# Reading a Minibinder Interface on an ASCH Domain Protein

The target is an ASCH domain-containing protein from unclassified Caudoviricetes, and the binder is a 91-residue minibinder. Every structure and effect described here is computed, and none is measured.

Target sequence: MQYRTNEYNADLHDKFSALSVNQPFADMISKGIKKIEVRSRATKHRGDILIVSSKKVFDGYEYKDEYRIGVSICRVELYDCKLLKECSEEELSSACLKREDLIKALKSGHYAWFLKNPIPVIEFPVKGQLGIFSLVYDKDFILDYPMSSSFKPIK

Starting binder: MDEEIILRIVQSFKDAEDSNKEEPIFSEYDLKTREITIRGLSAEEALKLISDLKKEGFTVKPRSYRSGGKLVVEARLLKDGKEIAKIRIIF

A model of the two together, with the target as the first chain:
């Protein structure tokens, strides 16, 4: 028995390192507001990473229709990783966590993954995975920044 | 004709579709607007469609938007600097 699959030609497909992030944080990263992502583990990954939104909203937040869920959001550069407790007050503020969540993360010895240079991408459906994963994507879907937020869809 | 190449590529996804699928791949071509609308593709199939169009020499200029609560990935298909057609993939 054979199953139909959408088989990719590796020579014509791009693979990207990707990271699944709960909303609203994925949108905050794309806007350059959230500059560190807080994780329980360190990472040696550096360079390009595609941020994709999970299907979940972070605990303590309500779902909103404007949240982009289950899609590619932006490309960022992951450029540093250190213990959260080693971050300055300004760096900690850029995690965009509620105070209780930040305190919990500090007590648990969590890490800050430093992100910069968000570039918009074409929203495209993505099934997220834990940690950093490999995603087949199209490099031409990575758009130049900035794009006007007041721009309305064409027809 | 370049339009015929695009339509044949789209048809190949319908021809290859698993007969056990409950939601078939649907496509429609509007000759006046030269717009092709496709529903029922998986994300992987949509990426392959874009790749196949590039293999045939089309430049693909994509954008995405929401319409009727659905995600639309729209691509202008150009050859030799001329827009041949526009394809709208509705998820």
């Amino acid at each position: 028995m054979q199953y139909r699959t959408n088989e990719y030609n590796a020579d014509l497909h791009d693979k990207f390192s990707a990271l699944s992030v709960n909303q609203p944080f994925a949108d905050m990263i794309s806007k350059g507001i959230k500059k560190i992502e807080v994780r329980s583990r360190a990472t040696k990954h550096r360079g390009d990473i595609l941020i994709v939104s999970s299907k979940k909203v972070f605990d303590g937040y309500e779902y909103k229709d404007e949240y982009r869920i289950g899609v590619s959001i932006c490309r960022v550069e992951l450029y540093d990783c250190k213990l959260l407790k080693e971050c300055s007050e300004e760096e900690l503020s850029s995690a965009c966590l509620k105070r209780e969540d930040l305190i919990k993360a500090l007590k648990s010895g969590h890490y800050a993954w430093f992100l910069k240079n968000p570039i918009p991408v074409i929203e495209f459906p993505v099934k997220g995975q834990l940690g950093i994963f490999s995603l087949v994507y199209d490099k031409d879907f990575i758009l130049d920044y900035p794009m006007s937020s007041s721009f309305k869809p064409i027809k | 004709m370049d339009e015929e190449i695009i339509l044949r590529i789209v048809q190949s996804f319908k021809d290859a579709e698993d007969s056990n699928k409950e939601e078939p791949i649907f496509s429609e071509y509007d000759l006046k607007t030269r717009e092709i609308t496709i529903r029922g593709l998986s994300a992987e199939e949509a990426l392959k469609l874009i790749s196949d169009l590039k293999k045939e020499g089309f430049t693909v200029k994509p954008r995405s938007y929401r319409s009727g609560g659905k995600l639309v990935v729209e691509a202008r298909l150009l050859k030799d600097g001329k827009e041949i057609a526009k394809i709208r993939i509705i998820f």

The binder meets the target mainly through helix 2, strands 3 and 4, and its last residue. These rest against a nonpolar patch formed by target Ile122, Phe124, Pro125, Val136 and Phe141. Alongside it, binder Lys54 forms salt bridges with target Asp138 and Asp140, and binder Arg66 pairs with target Glu123.

Each variant carries one binder mutation and is compared with the baseline, the best design so far.

## 1. Glutamate in place of Asp18

Binder Asp18 lies in a loop and has no stable contact with the target. Lengthening it to glutamate is predicted to be harmless, and the baseline stays. The pose shifts, but Glu18 also finds no lasting partner.

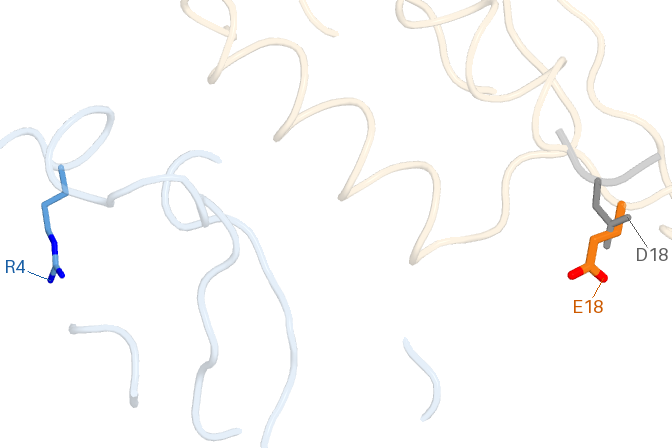
Glutamate (orange) in place of Asp18 (gray), with target Arg4 (blue). These views use one predicted model apiece and draw its polar contacts as dashes; the discussion ignores those that don't recur across predictions.

## 2. Phenylalanine in place of Glu45

Although it belongs to helix 2, binder Glu45 does not consistently touch the target. With phenylalanine here, predicted affinity is about the same. The ring remains unengaged. In a shifted pose, binder Ile50 reaches target Phe141 and binder Lys55 leaves target Leu12.

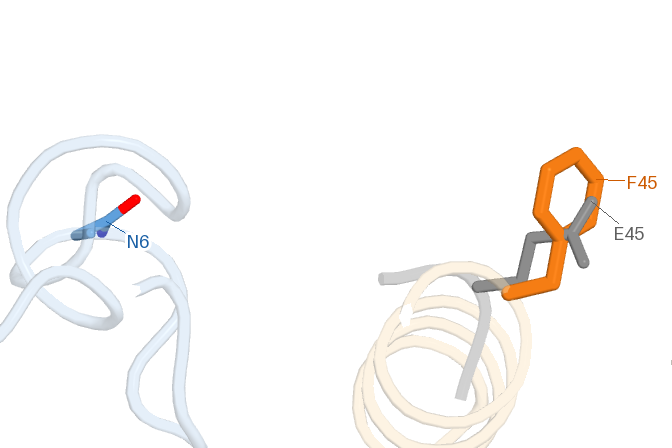
Phenylalanine in place of Glu45, with target Asn6.

## 3. Glutamine in place of Asp18

This mutation removes the charge from binder Asp18, the loop residue without a partner. Predicted affinity holds steady. Gln18 is likewise free of the target, while the pose moves and binder Lys55 again loses target Leu12, a contact that appears dispensable.

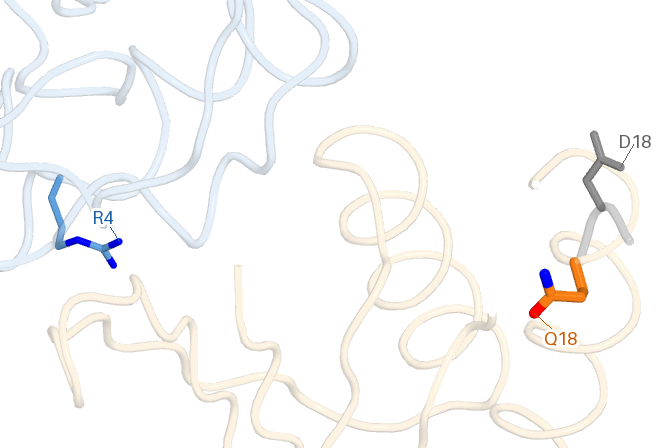
Glutamine in place of Asp18, with target Arg4.

## 4. Alanine in place of Leu47

Binder Leu47, on helix 2, rests against target Tyr8, Phe124 and Val136. Trimming it to alanine is predicted to diminish binding, so leucine stays.

Ala47 reaches only target Phe124. As the pose shifts, binder Ala43, Leu71 and Phe91 all lose that ring, although binder Ile50 gains target Phe141. A methyl group is probably too small to seat the helix on this patch.

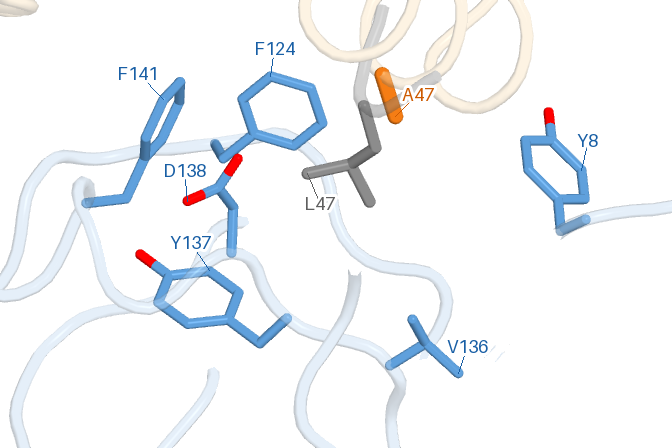
Alanine in place of Leu47, with target residues including Tyr8, Phe124 and Val136.

## 5. Glutamine in place of Glu45

Binder Glu45, which has no regular partner, becomes a neutral amide of similar size. The variant matches the baseline in silico. Gln45 makes no lasting contact either, suggesting that charge here matters little to the interface.

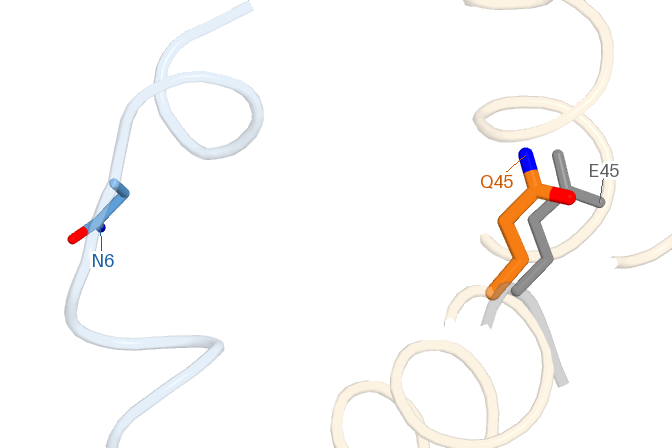
Glutamine in place of Glu45, with target Asn6.

## 6. Phenylalanine in place of Ala16

On helix 1, binder Ala16 just grazes target Arg4. Installing a large ring leaves predicted affinity essentially unchanged. Phe16 does not settle against the target, so its added surface seems to go unused.

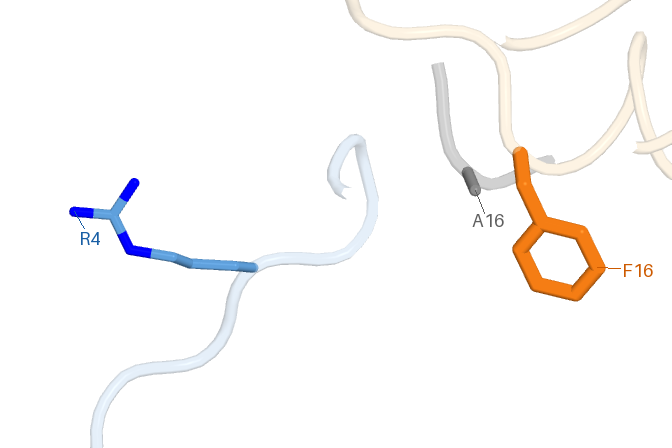
Phenylalanine in place of Ala16, with target Arg4.

## 7. Asparagine in place of Leu47

Here a polar amide replaces the binder leucine that contacts target Tyr8, Phe124 and Val136. Predicted affinity falls, and the starting design remains the baseline.

Of those partners, Asn47 keeps only Phe124. The pose shifts and binder Ile50 and Val73 gain target Phe141, without making up the loss. Like alanine, asparagine probably offers too little nonpolar surface.

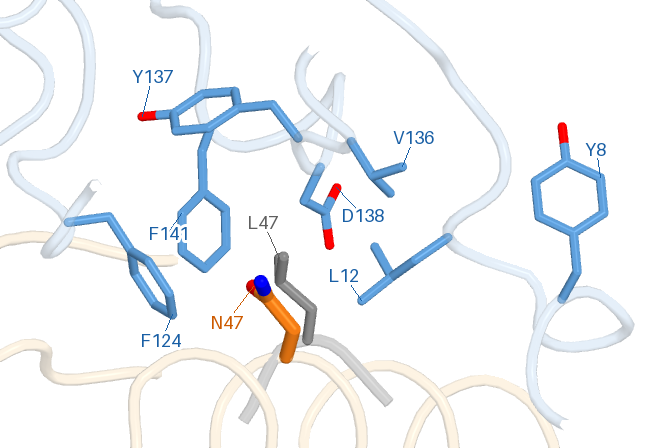
Asparagine in place of Leu47, with target residues including Tyr8, Phe124, Val136 and Phe141.

## 8. Tryptophan in place of Leu47

The same leucine, lying against target Tyr8, Phe124 and Val136, now gives way to an indole. Predicted affinity rises, and this variant becomes the baseline.

Trp47 spreads over target His13, Phe124, Tyr137, Asp138 and Phe141, and its backbone hydrogen-bonds to that histidine. Binder Ile50 also comes to rest on target Phe124 and Phe141. The broad ring likely fills this aromatic surface more completely than leucine can.

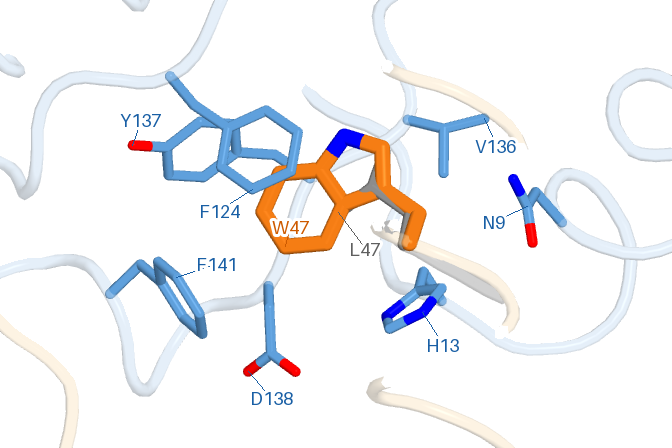
Tryptophan in place of Leu47, with target residues including His13, Phe124, Tyr137 and Phe141.

## 9. Valine in place of Ala16

In the new baseline, binder Ala16 has no persistent target contact. Valine is predicted to be harmless but brings no clear gain, so it is not kept. Val16 only brushes target Arg4, consistent with a peripheral position.

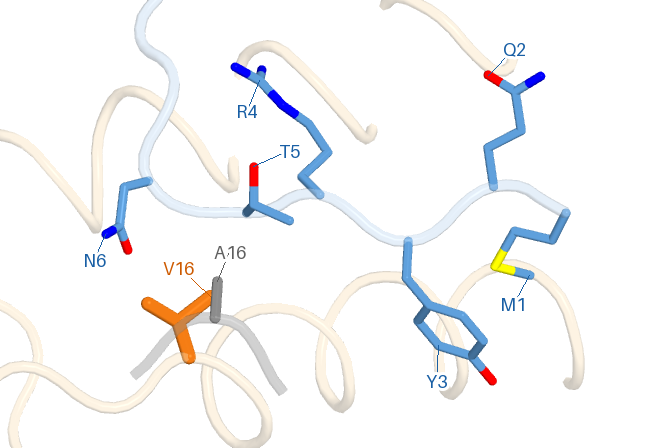
Valine in place of Ala16, with target Met1 through Asn6.

## 10. Threonine in place of Ile50

Binder Ile50 sits one helical turn from Trp47 and contacts target Phe124 and Phe141. The threonine variant underperforms in silico by a wide margin.

Thr50 merely skims target His13, and neighbouring binder Ser51 loses its contact with that histidine. Threonine is branched like isoleucine, but it is shorter and carries a hydroxyl, probably a poor match for two phenyl rings.

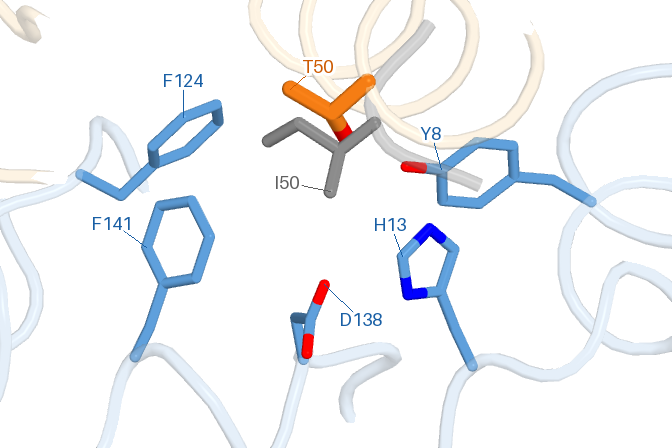
Threonine in place of Ile50, with target residues including His13, Phe124 and Phe141.

## 11. Isoleucine in place of Leu71

From strand 4, binder Leu71 lies along target Glu123, Phe124 and Pro125. Exchanging it for its isomer is predicted to be harmful, and leucine is retained.

Binder Ile71 touches target Val71 and Glu123 but loses target Phe124 and Pro125. Elsewhere, binder Lys54 gains target Leu12 and binder Val73 gains target Ile122. Since size and hydrophobicity hardly change, the position of the branch is the likely cause.

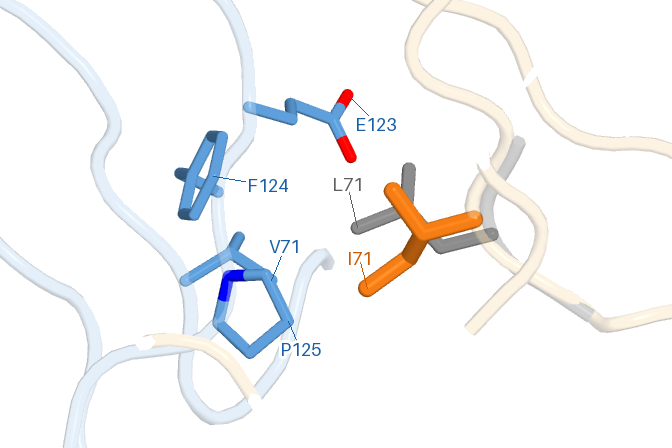
Isoleucine in place of binder Leu71, with target Val71, Glu123, Phe124 and Pro125.

## 12. Phenylalanine in place of Ser51

Binder Ser51, on helix 2, touches target Leu12 and His13. Phenylalanine here is predicted to boost binding, and the baseline now carries both Trp47 and Phe51.

The new ring contacts target His13, Val136 and Asp138. The pose shifts, and binder Trp47 gives up its packing and hydrogen bond with target His13. The surface buried by Phe51 plausibly outweighs those losses.

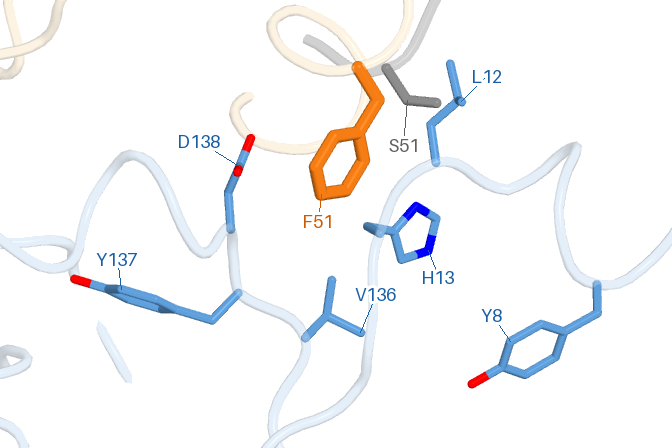
Phenylalanine in place of Ser51, with target residues including His13, Val136 and Asp138.

## 13. Leucine in place of Trp47

Binder Trp47 now contacts target Phe124, Val136, Tyr137, Asp138 and Phe141, and hydrogen-bonds to the backbone of that valine. When the original leucine returns beside Phe51, predicted affinity decreases sharply.

Leu47 holds only target Phe124 and Val136. In the altered pose, binder Lys48 gains target Tyr8, but binder Ile50 loses both target phenylalanines. Tryptophan, which stays in the baseline, appears to support Ile50 as well as making its own contacts.

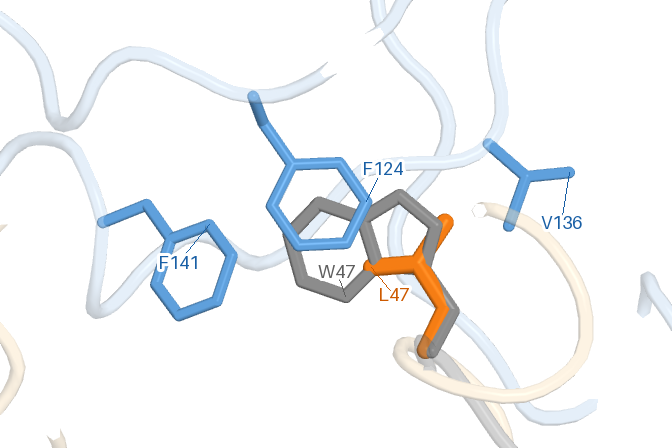
Leucine in place of Trp47, with the old binder laid onto the new pose and target Phe124, Val136 and Phe141 drawn.

## 14. Proline in place of Phe91

Phe91 ends the binder chain and leans on target Phe124 and Pro125. Proline is predicted to diminish binding greatly, so it is not carried forward.

The variant has no reliably modelled pose, so its contacts cannot explain the result. Loss of the aromatic ring and proline's constrained backbone are both possible causes.

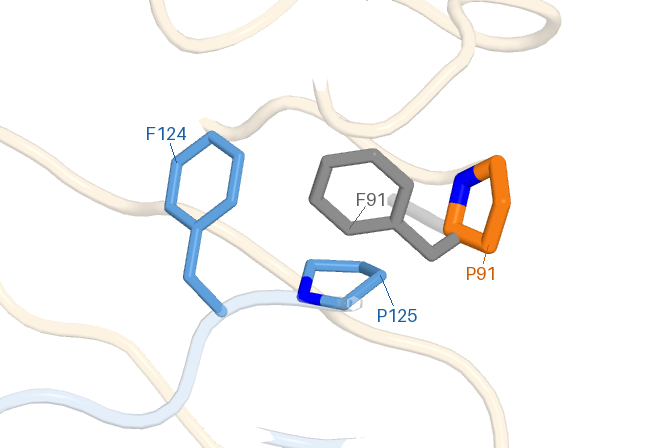
Proline in place of Phe91, laid onto the baseline's pose, with target Phe124 and Pro125.

## 15. Tyrosine in place of Trp47

A phenol replaces the binder indole that spans target Phe124, Val136 through Asp138, and Phe141. Predicted affinity falls steeply, and tryptophan stays.

Tyr47 touches target Tyr8, His13, Phe124 and Val136 through Asp138, but misses Phe141. Its hydrogen bond goes to the backbone of target Asp138 instead of Val136. As the pose shifts, binder Ile50 loses target Phe124, and binder Phe51 loses target Val136 and Asp138. Tyrosine seems to make its contacts at its neighbours' expense, which shows why a residue should be judged with its surroundings.

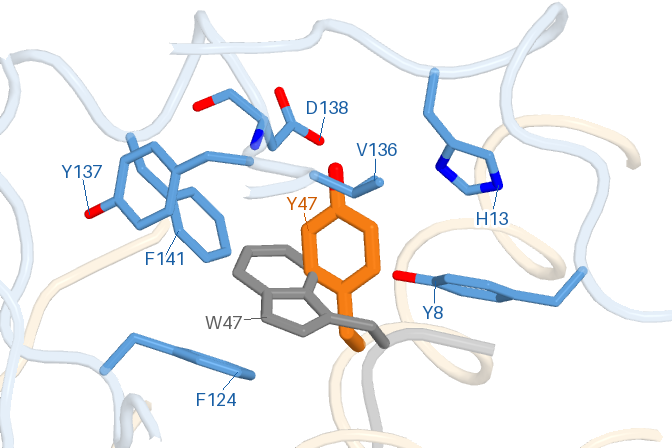
Tyrosine in place of Trp47, with target residues including Phe124, Val136, Asp138 and Phe141.

## 16. Arginine in place of Ser64

Binder Ser64, on strand 3, touches target Glu123 and hydrogen-bonds to its backbone. Arginine is predicted to be very harmful, so serine remains.

Arg64 loses that bond, lies against target Ile122 and brings its positive charge near target Arg68. The pose moves, and binder Trp47 loses its hydrogen bond to target Val136. Bulk, repulsion and the missing bonds may all contribute.

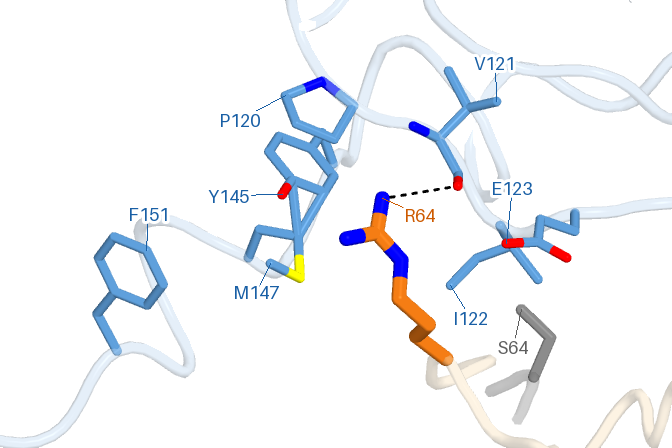
Arginine in place of Ser64, with target residues including Ile122 and Glu123.

## 17. Aspartate in place of Ser64

A short acid now replaces the binder serine bonded to the backbone of target Glu123. Predicted affinity is about level, leaving the baseline as it is.

Asp64 keeps a hydrogen bond to that backbone and contacts target Ile122 and Glu123, despite the latter's like charge. Binder Val60 gains target Phe141 and binder Val73 gains target Ile122, while binder Phe51 loses target His13. Compactness and the hydrogen bond may matter more here than neutrality.

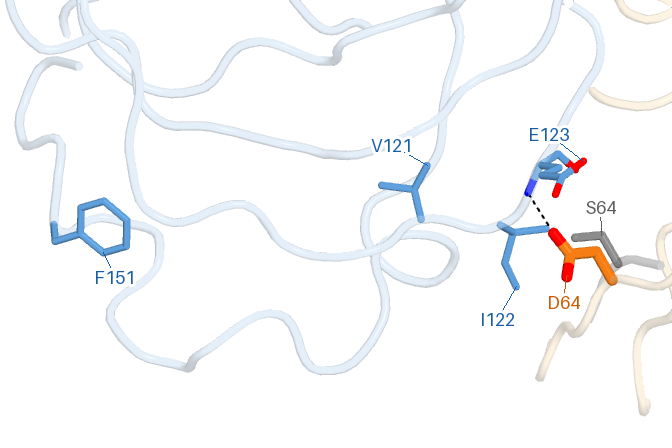
Aspartate in place of Ser64, with target Val121, Ile122, Glu123 and Phe151.

## What this target wants from a binder

The best design has tryptophan in place of Leu47 and phenylalanine in place of Ser51, and it far outperforms the starting design in silico.

Final binder: MDEEIILRIVQSFKDAEDSNKEEPIFSEYDLKTREITIRGLSAEEAWKLIFDLKKEGFTVKPRSYRSGGKLVVEARLLKDGKEIAKIRIIF

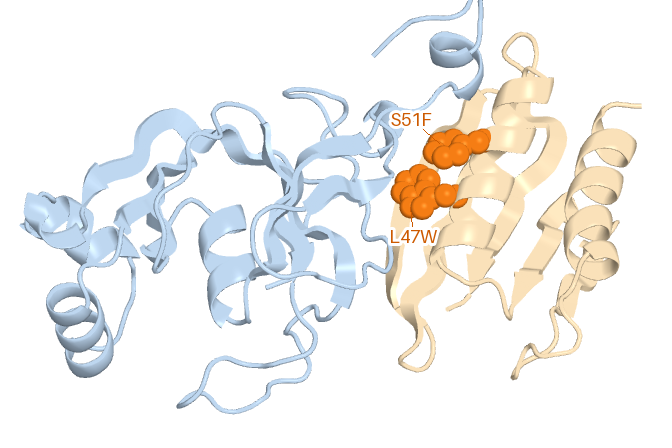
The whole final complex, with the target pale blue, the binder pale orange and the side chains that differ from the start as orange spheres.

The predictions favor closely fitted nonpolar packing around target Phe124 and Phe141. On binder helix 2, that means tryptophan at 47, a hydrophobic side chain such as isoleucine at 50, and phenylalanine at 51. Binder Leu71 and Phe91 cover target Phe124 and Pro125, while binder position 64 suits a small residue that can hydrogen-bond to the backbone of target Glu123. The salt bridges from binder Lys54 and Arg66 persist, though no variant tests their value. Binder positions 16, 18 and 45 are indifferent to the mutations tried.

The predictions argue against smaller or more polar side chains at binder positions 47 and 50, arginine at 64 and proline at 91. Even the conservative choices of tyrosine at 47 and isoleucine at 71 lower predicted affinity, so this surface appears to need the matching shape as well as the matching chemistry.